# A nanobody against a *Pseudomonas* KTSC domain-containing protein

Target, KTSC domain-containing protein: MQRYKNLSGESGVIAFEIREGAILIEFHDQSLYLYNTEKPGTAALAQLQKLANAGQGLNSYITRHIGKNYFDKIR

Starting nanobody, numbered sequentially along the chain: QVQLVETGGGLVQAGGSLRLSCAASGSTSSLNGAGWFRQAPGKEREFVATINKSGSYTYYADSVKGRFTISRDNGKNMVYLQMHSLKPEDTAIYYCAAQYVGIARSADDVPYWGQGTQVTVSS

The two are predicted to dock like this:
């Protein structure tokens, strides 16, 4: 897991891991979500990977545009 | 798709207590994060407290730590904020917040808000 830069200082996201065709995203409560090309789909996945690397806007994108459309809640 | 309604606001003297309640309705079974934010006149909406679905994680703004307690009852779709040792600077509109994934510490990350309940603390 790579540490999220958290440029705003206020994000609930703490870490992520980019995989081929997927991303894992971890929040401060230690919840862990898997996103892939099936859910939320290829275009949203690309945006998640872009924002994760950018370190800003990831949490708001998830909450406003992805919602509960994750592939799996790992923990 | 989620509606949030706050109750329990009012006028209280400094040093007093209040308990705020938030009733969630709609597509609530998948909600994870819930919390409270507040907005004083002329100020931006600020974080107060957050709790995850299981209740295993809570987090408080430094200004309220030790005085406020967030809790939830998932069976009733309720989130609570128990406030003790209230100060005039706690005067604000208090907003319930919720989200499906993770938790939020910033108003910009919250997709669902209640209409707010006024808390006024007199000296």
């Amino acid at each position: 897991m790579q540490r999220y830069k958290n440029l705003s200082g206020e994000s609930g996201v703490i870490a992520f891991e980019i995989r081929e065709g997927a991303i894992l995203i971890e929040f401060h409560d230690q919840s862990l979500y898997l996103y892939n090309t099936e859910k939320p789909g290829t275009a949203a996945l690309a945006q998640l990977q872009k924002l994760a690397n950018a370190g800003q806007g990831l949490n708001s994108y998830i909450t406003r545009h992805i919602g509960k459309n994750y592939f799996d809640k790992i923990r | 798709q989620v509606q949030l309604v706050e109750t329990g606001g009012g006028l209280v003297q400094a040093g007093g207590s209040l308990r705020l309640s938030c009733a969630a309705s709609g597509s609530t079974s998948s909600l994870n994060g819930a919390g409270w934010f507040r907005q004083a006149p002329g100020k931006e909406r600020e974080f107060v407290a957050t709790i995850n679905k299981s209740g295993s994680y809570t987090y408080y703004a430094d200004s309220v730590k030790g005085r406020f307690t967030i809790s939830r009852d998932n069976g009733k779709n309720m989130v609570y904020l128990q406030m003790h040792s209230l100060k005039p600077e706690d005067t604000a509109i208090y907003y319930c917040a919720a989200q499906y994934v993770g938790i939020a510490r910033s108003a910009d990350d919250v997709p669902y808000w209640g209409q707010g309940t006024q808390v006024t603390v007199s000296s």

The structures and binding effects described here are all model predictions, so experiments might show something different.

## CDR1 and the end of CDR3

In this binder, Ser30→Tyr + Val110→Tyr was predicted to reduce binding sharply relative to the parent, here the starting design, which was kept. Ser30, in CDR1, had lain against the target's Lys68, and Tyr30 still did. Val110, late in CDR3, had made a backbone hydrogen bond to the target's Arg64; Tyr110 lost it and hardly met that residue. Hydrogen bonds from the binder's Asn32 to target Asp29 and from its Asp109 to target Asn59 also disappeared. The bulk of Tyr110 may have disturbed this end of the loop, but the two mutations were not separated.

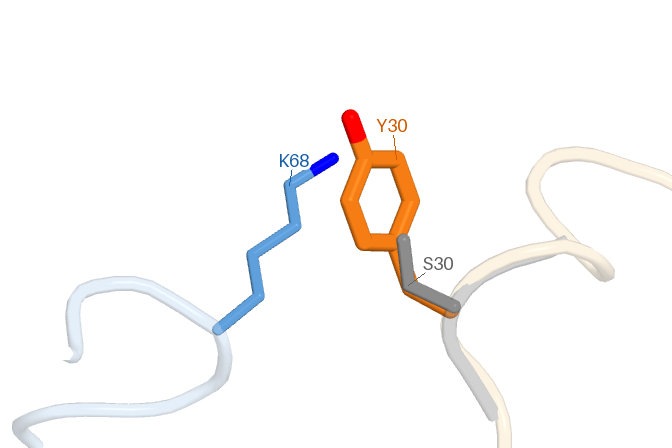
Ser30→Tyr beside the target's Lys68, with the old side chain in gray, the new one in orange and the target residue in blue. These views use one predicted model apiece and draw its polar contacts as dashes; the discussion ignores those that don't recur across predictions.

Were the binder to take on Arg105→Leu + Pro111→Ala, the predicted result would be an improvement in binding, and this variant became the new parent. Both positions are in CDR3. Arg105 had rested on the target's His28, whereas Leu105 rested on Gly12. Pro111 had touched target Thr63, which Ala111 scarcely reached. Three other contacts were lost: Asn52 to Asp29, Gln99 to Thr63 and Ser106 to Glu10. The contacts therefore do not explain the gain, and neither mutation can be credited alone.

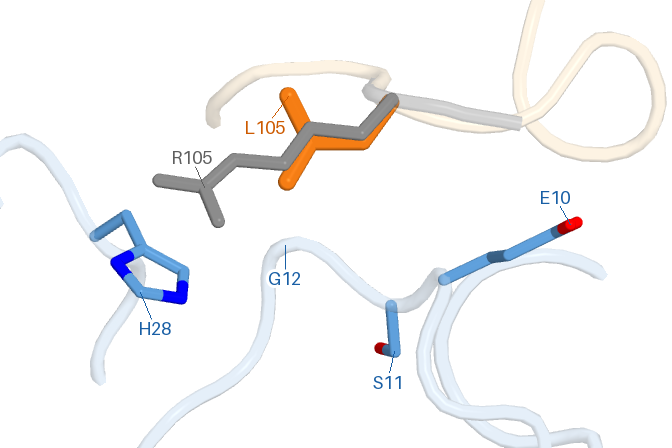
Arg105→Leu, drawn with the target's Glu10, Ser11, Gly12 and His28.

## The middle of CDR3

Judged against the parent, Tyr100→Glu + Asp108→Glu was predicted to confer diminished binding to the target, so the parent stayed. Tyr100 had covered the target's Gly67 and Lys68, and Glu100 touched the same pair. Glu108 kept the backbone hydrogen bond to target Arg64 and added contact with Ser60, while the binder's Asn32 gained a hydrogen bond to target Tyr33. An acidic residue beside Lys68 might look attractive, yet nothing in these contacts accounts for the loss.

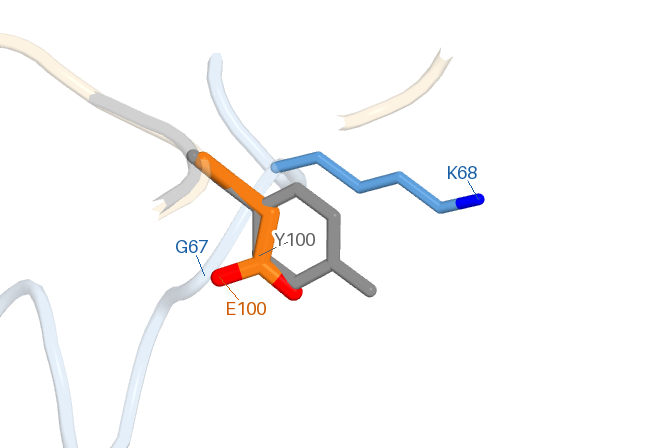
Tyr100→Glu beside the target's Gly67 and Lys68.

In this binder, Ile103→Val was predicted to leave binding about the same, and the parent was retained. Ile103 had sat against the target's His28 and Asp29, with a backbone hydrogen bond to Asn59. The smaller Val103 kept only Asp29. Elsewhere, the binder's Tyr59 and Leu105 picked up His28 and Ser106 touched Glu10, while Val101 let go of Ile62. The new contacts may have offset the lost ones.

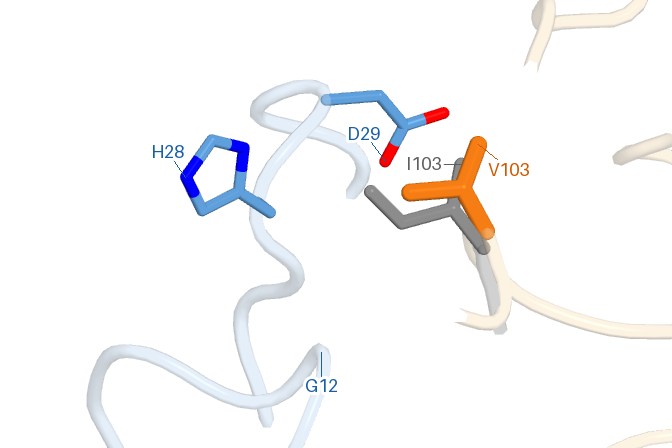
Ile103→Val, drawn with the target's Gly12, His28 and Asp29.

Were the binder to take on Tyr100→Phe + Leu105→Met, the predicted result would be a large loss of binding, and the parent stood. Phe100 still covered the target's Gly67 and Lys68 and added Thr63. Met105 moved from Gly12 to His28. Asn32 gained a hydrogen bond to target Tyr33 and Ser106 met Glu10, but Val101 lost Ile62 and Ile103 lost its backbone hydrogen bond to Asn59. Those losses look too small to explain so large a drop. Phe100 does lack tyrosine's hydroxyl, although no hydrogen bond had been seen there.

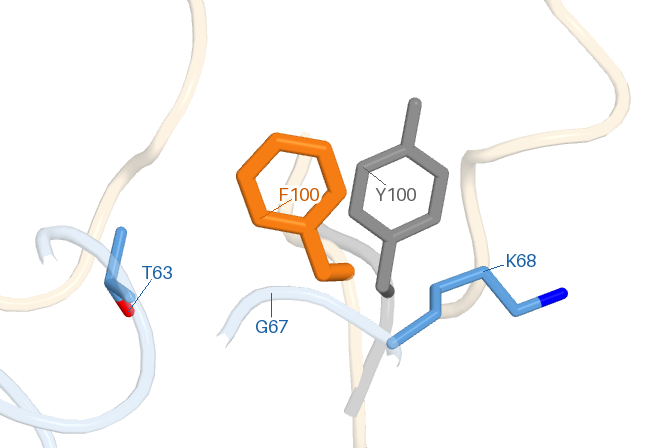
Tyr100→Phe beside the target's Thr63, Gly67 and Lys68.

## CDR2 and CDR3 together

Judged against the parent, Tyr57→Phe + Tyr100→Arg was predicted to confer greatly diminished binding to the target, and the parent remained. In the parent, Tyr57, in CDR2, lay on the target's His28 and Asp29, while Tyr100 covered Gly67 and Lys68. The model could not place this variant on the target with any confidence, so there were no new contacts to compare. One likely contributor is Arg100, which would bring a positive charge towards the positively charged Lys68.

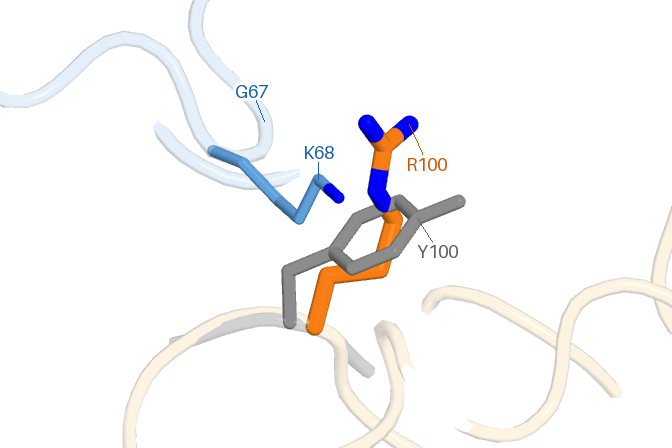
Tyr100→Arg beside the target's Gly67 and Lys68.

In this binder, Tyr57→Ser + Asp108→Thr was predicted to reduce binding severely, so the parent was kept. Ser57 held on to the target's Asp29 but not His28, which the binder's Tyr59 now contacted instead. Thr108 lost the backbone hydrogen bond to target Arg64 and only grazed Ser60. Ile103 also lost its backbone hydrogen bond to Asn59, though Ser106 gained contact with Glu10. Losing the negative charge of Asp108 near Arg64 may have hurt.

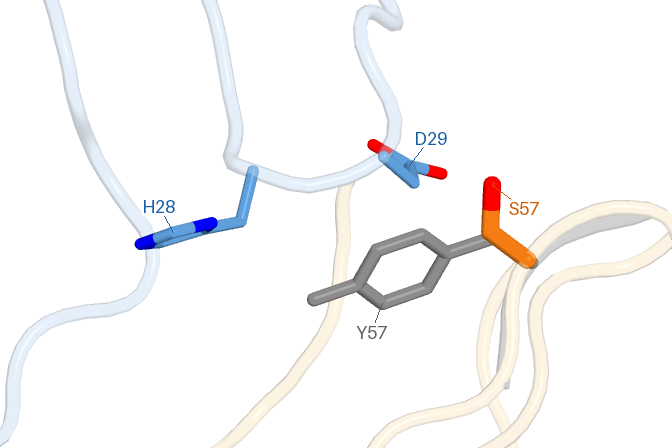
Tyr57→Ser beside the target's His28 and Asp29.

Were the binder to take on Ile103→Leu + Asp108→Leu, the predicted result would be a large loss of binding, leaving the parent in place. Leu103 made only marginal contact with the target's His28, Asp29 and Asn59, and the backbone hydrogen bond to Asn59 was gone. Leu108 kept its backbone hydrogen bond to Arg64 but no longer carried a charge. Val101 also lost Ile62, while Ser106 gained Glu10. The weakened hold at 103 may have contributed, but the pair leaves each share unknown.

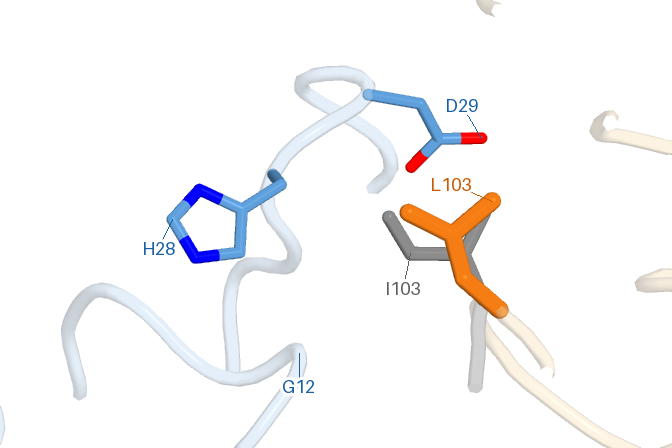
Ile103→Leu, drawn with the target's Gly12, His28 and Asp29.

## The CDR3 stretch from 102 to 109

Judged against the parent, Ser106→Gly + Asp109→Glu was predicted to confer improved binding to the target, and it became the new parent. Ser106 had hardly met the target's Glu10; Gly106 formed a backbone-to-backbone hydrogen bond with it. Asp109 had bonded through its side chain to Asn59 and the backbone of Ser60. Glu109 kept Asn59 and added hydrogen bonds to Ser11 and the backbone of Gly12, while its own backbone still bonded to Thr63. The longer acidic side chain probably helped by reaching further, though glycine may share the credit.

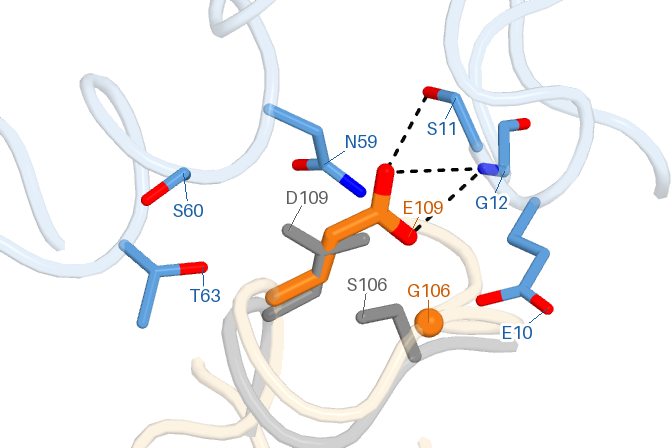
Ser106→Gly and Asp109→Glu among the target's Glu10, Ser11, Gly12, Asn59, Ser60 and Thr63.

In this binder, Gly102→Leu + Glu109→Trp was predicted to reduce binding drastically, and the parent was unchanged. Gly102 had made a backbone hydrogen bond to the target's Tyr33, and Glu109 had held Ser11, Gly12, Asn59 and Thr63. No trustworthy placement of this variant emerged, so its contacts cannot be read. Tryptophan has no carboxylate to replace the one on Glu109, which may be part of the reason.

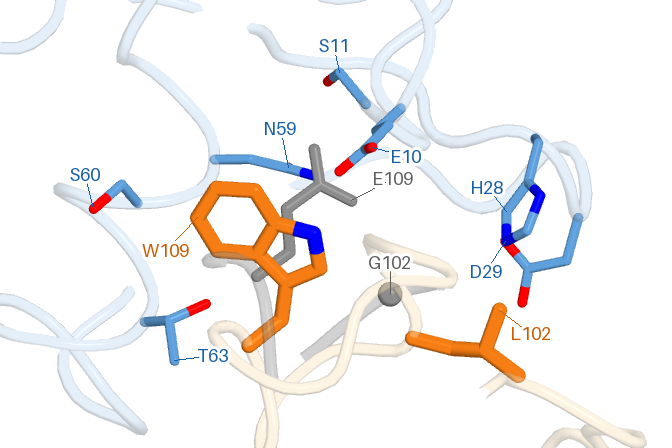
Gly102→Leu and Glu109→Trp, drawn with the target's Glu10, Ser11, His28, Asp29, Asn59, Ser60 and Thr63.

Were the binder to take on Ile103→Val + Leu105→Arg, the predicted result would be essentially no change in binding, and the parent stayed. Val103 kept the target's Asp29 but lost His28 and the backbone hydrogen bond to Asn59. Leu105 had touched Ser11, Gly12 and His28; Arg105 exchanged Gly12 for Glu10. The binder's Asn52 gained Asp29, while Tyr57 and Tyr59 each lost a contact with His28. Opposite charges on Arg105 and Glu10 may have made up for some of this.

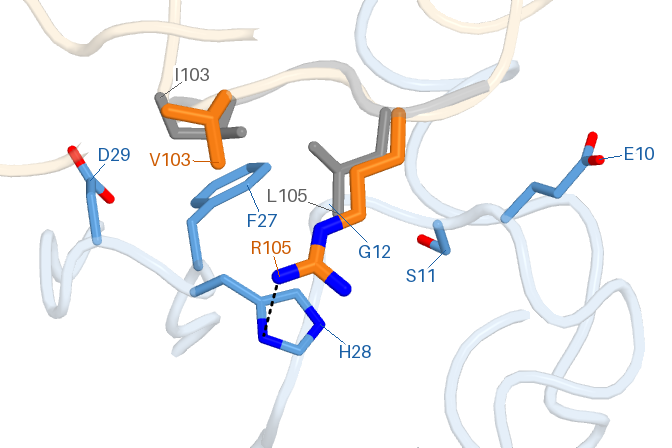
Ile103→Val and Leu105→Arg, drawn with the target's Glu10, Ser11, Gly12, Phe27, His28 and Asp29.

## CDR1 and CDR2 around Asp29

Judged against the parent, Asn32→Tyr was predicted to confer improved binding to the target, and it was carried forward as the new parent. Asn32, in CDR1, had hydrogen-bonded to the target's Tyr33. Tyr32 instead hydrogen-bonded to Asp29 and lay against both Asp29 and Lys73. The binder's Asn52 also regained its hydrogen bond and contact with Asp29, and Val101 regained Ile62. Since this was a single mutation, the predicted gain belongs to it, probably through the larger surface of tyrosine.

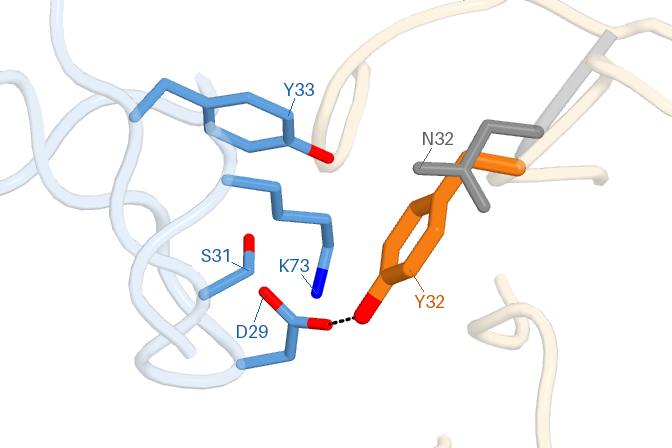
Asn32→Tyr, drawn with the target's Asp29, Ser31, Tyr33 and Lys73.

In this binder, Asn52→Lys was predicted to leave binding roughly unaltered, so the parent was kept. Asn52, in CDR2, had both touched and hydrogen-bonded to the target's Asp29. Lys52 kept the contact without the hydrogen bond, and Ile103 lost His28. Lysine's positive charge near the negative Asp29 may have compensated.

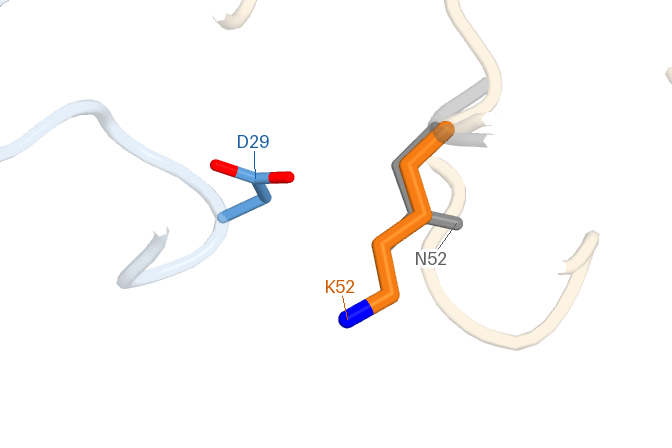
Asn52→Lys beside the target's Asp29.

Were the binder to take on Tyr57→Ser, the predicted result would be little or no change in binding, and the parent remained. Tyr57 had hydrogen-bonded to the target's His28 and lain on His28 and Asp29; Ser57 kept only Asp29. Leu105 lost His28 as well. Contact with His28 therefore seems dispensable here, which hints that Asp108→Thr did much of the damage when paired with this mutation in the earlier parent.

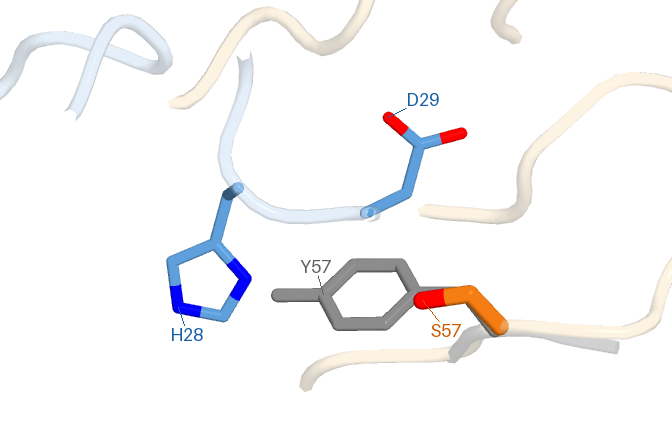
Tyr57→Ser beside the target's His28 and Asp29, in the later parent.

## CDR3 with its CDR1 and CDR2 neighbors

Judged against the parent, Val101→Ile + Glu109→Asp was predicted to confer much diminished binding to the target, and the parent stood. Ile101 touched the same target residues as Val101: Phe27, Tyr33, Ile62 and Tyr70. Asp109 kept Asn59 and Thr63 and bonded to the backbone of Ser60, but lost Ser11 and Gly12. Contacts from Tyr57 and Leu105 to His28 also went. The shorter acid's reduced reach is a plausible part of the cause.

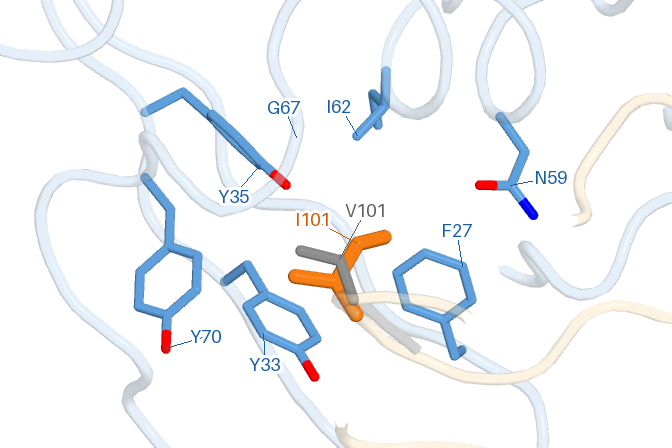
Val101→Ile, drawn with the target's Phe27, Tyr33, Tyr35, Asn59, Ile62, Gly67 and Tyr70.

In this binder, Tyr57→Phe + Gly102→His was predicted to reduce binding by a large margin, leaving the parent in place. Phe57 kept the target's His28 and Asp29 but not the hydrogen bond to His28. His102 gave up the backbone hydrogen bond to Tyr33, touched Phe27 and Asn59, and hydrogen-bonded to Asn59 and Thr63. Around it, Tyr32 lost Lys73, Tyr100 lost Gly67 and Val101 swapped Phe27 for Gly67 and Lys68. A bulky side chain in place of glycine may have forced these shifts.

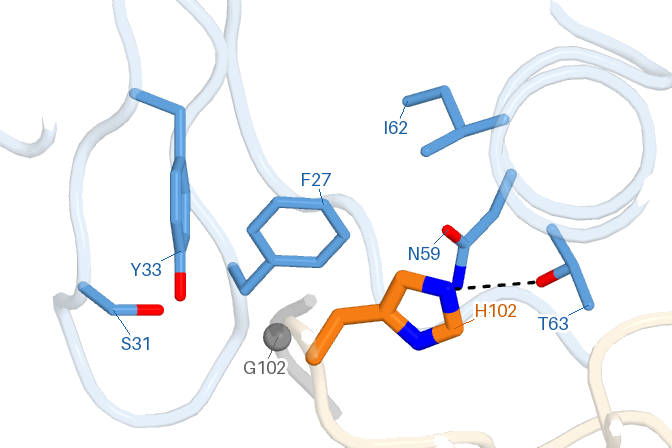
Gly102→His, drawn with the target's Phe27, Ser31, Tyr33, Asn59, Ile62 and Thr63.

Were the binder to take on Ser30→Ala + Gly102→Glu, the predicted result would be a severe loss of binding, and the parent stayed. Ala30, like Ser30, hardly met the target's Lys68. Glu102 formed a salt bridge with Lys73 and touched Tyr33, but lost the backbone hydrogen bond to Tyr33 and sat close to Asp29, which is also negative. Tyr32 left Asp29 for a hydrogen bond to Tyr70, and Tyr100 traded Lys68 for Thr63. Repulsion from Asp29 may have outweighed the salt bridge.

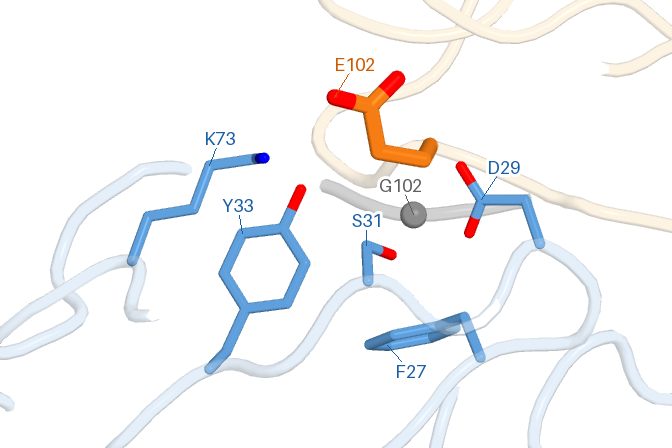
Gly102→Glu, drawn with the target's Phe27, Asp29, Ser31, Tyr33 and Lys73.

Judged against the parent, Leu105→Arg was predicted to confer almost no change in binding to the target, so the parent was retained. Arg105 kept the target's Ser11 and His28 and exchanged Gly12 for Glu10, while Tyr57 lost its hydrogen bond to His28. A favorable charge pairing with Glu10 may have balanced the losses.

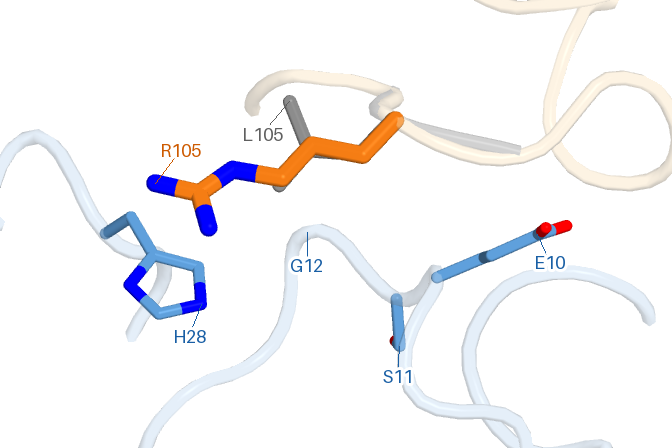
Leu105→Arg, drawn with the target's Glu10, Ser11, Gly12 and His28.

In this binder, Glu109→Asp was predicted to reduce binding, and the parent was kept. Asp109 held on to the target's Asn59 and Thr63 and bonded to the backbone of Ser60, but gave up Ser11 and Gly12. Val101 also lost Ile62, and Leu105 lost His28. With no second mutation to confuse matters, the longer reach of glutamate appears to be worth having.

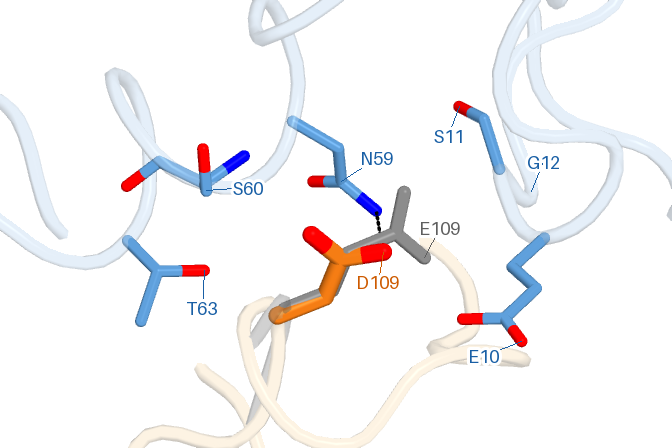
Glu109→Asp among the target's Glu10, Ser11, Gly12, Asn59, Ser60 and Thr63.

## The final design

The best design overall was the variant that introduced Asn32→Tyr. It also carries Arg105→Leu, Ser106→Gly, Asp109→Glu and Pro111→Ala, and is predicted to bind far better than the starting nanobody.

Final sequence: QVQLVETGGGLVQAGGSLRLSCAASGSTSSLYGAGWFRQAPGKEREFVATINKSGSYTYYADSVKGRFTISRDNGKNMVYLQMHSLKPEDTAIYYCAAQYVGIALGADEVAYWGQGTQVTVSS

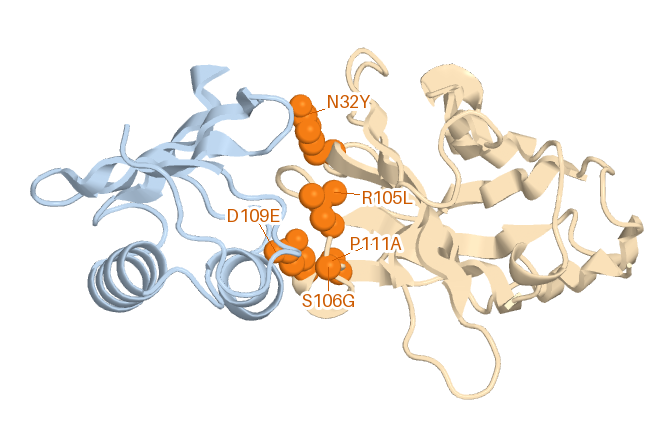
The whole final complex, with the target in pale blue, the binder in pale orange and the side chains that differ from the start as orange spheres.

## What this target wants from a binder

The predictions favor a long acidic side chain at 109, where glutamate can reach the target's Ser11, Gly12 and Asn59; aspartate alone was weaker. They also favor tyrosine at 32, against Asp29 and Lys73. Val101 suits the greasy patch of Phe27, Tyr33, Ile62 and Tyr70, and isoleucine there was tried only in a losing pair.

Glycine at 102, tyrosine at 100 and aspartate at 108 look best left alone. Every replacement tried at these positions lost, though always alongside another mutation. Particular risks are side chains at 102, a positive charge at 100 near Lys68, and an uncharged residue at 108 near Arg64.

Other positions look more forgiving. Valine at 103, arginine at 105, lysine at 52 and serine at 57 each made little predicted difference on their own. Gly106 and Ala111 arrived in winning pairs, so their own value remains unsettled, as does the harm from changing 30 or 110.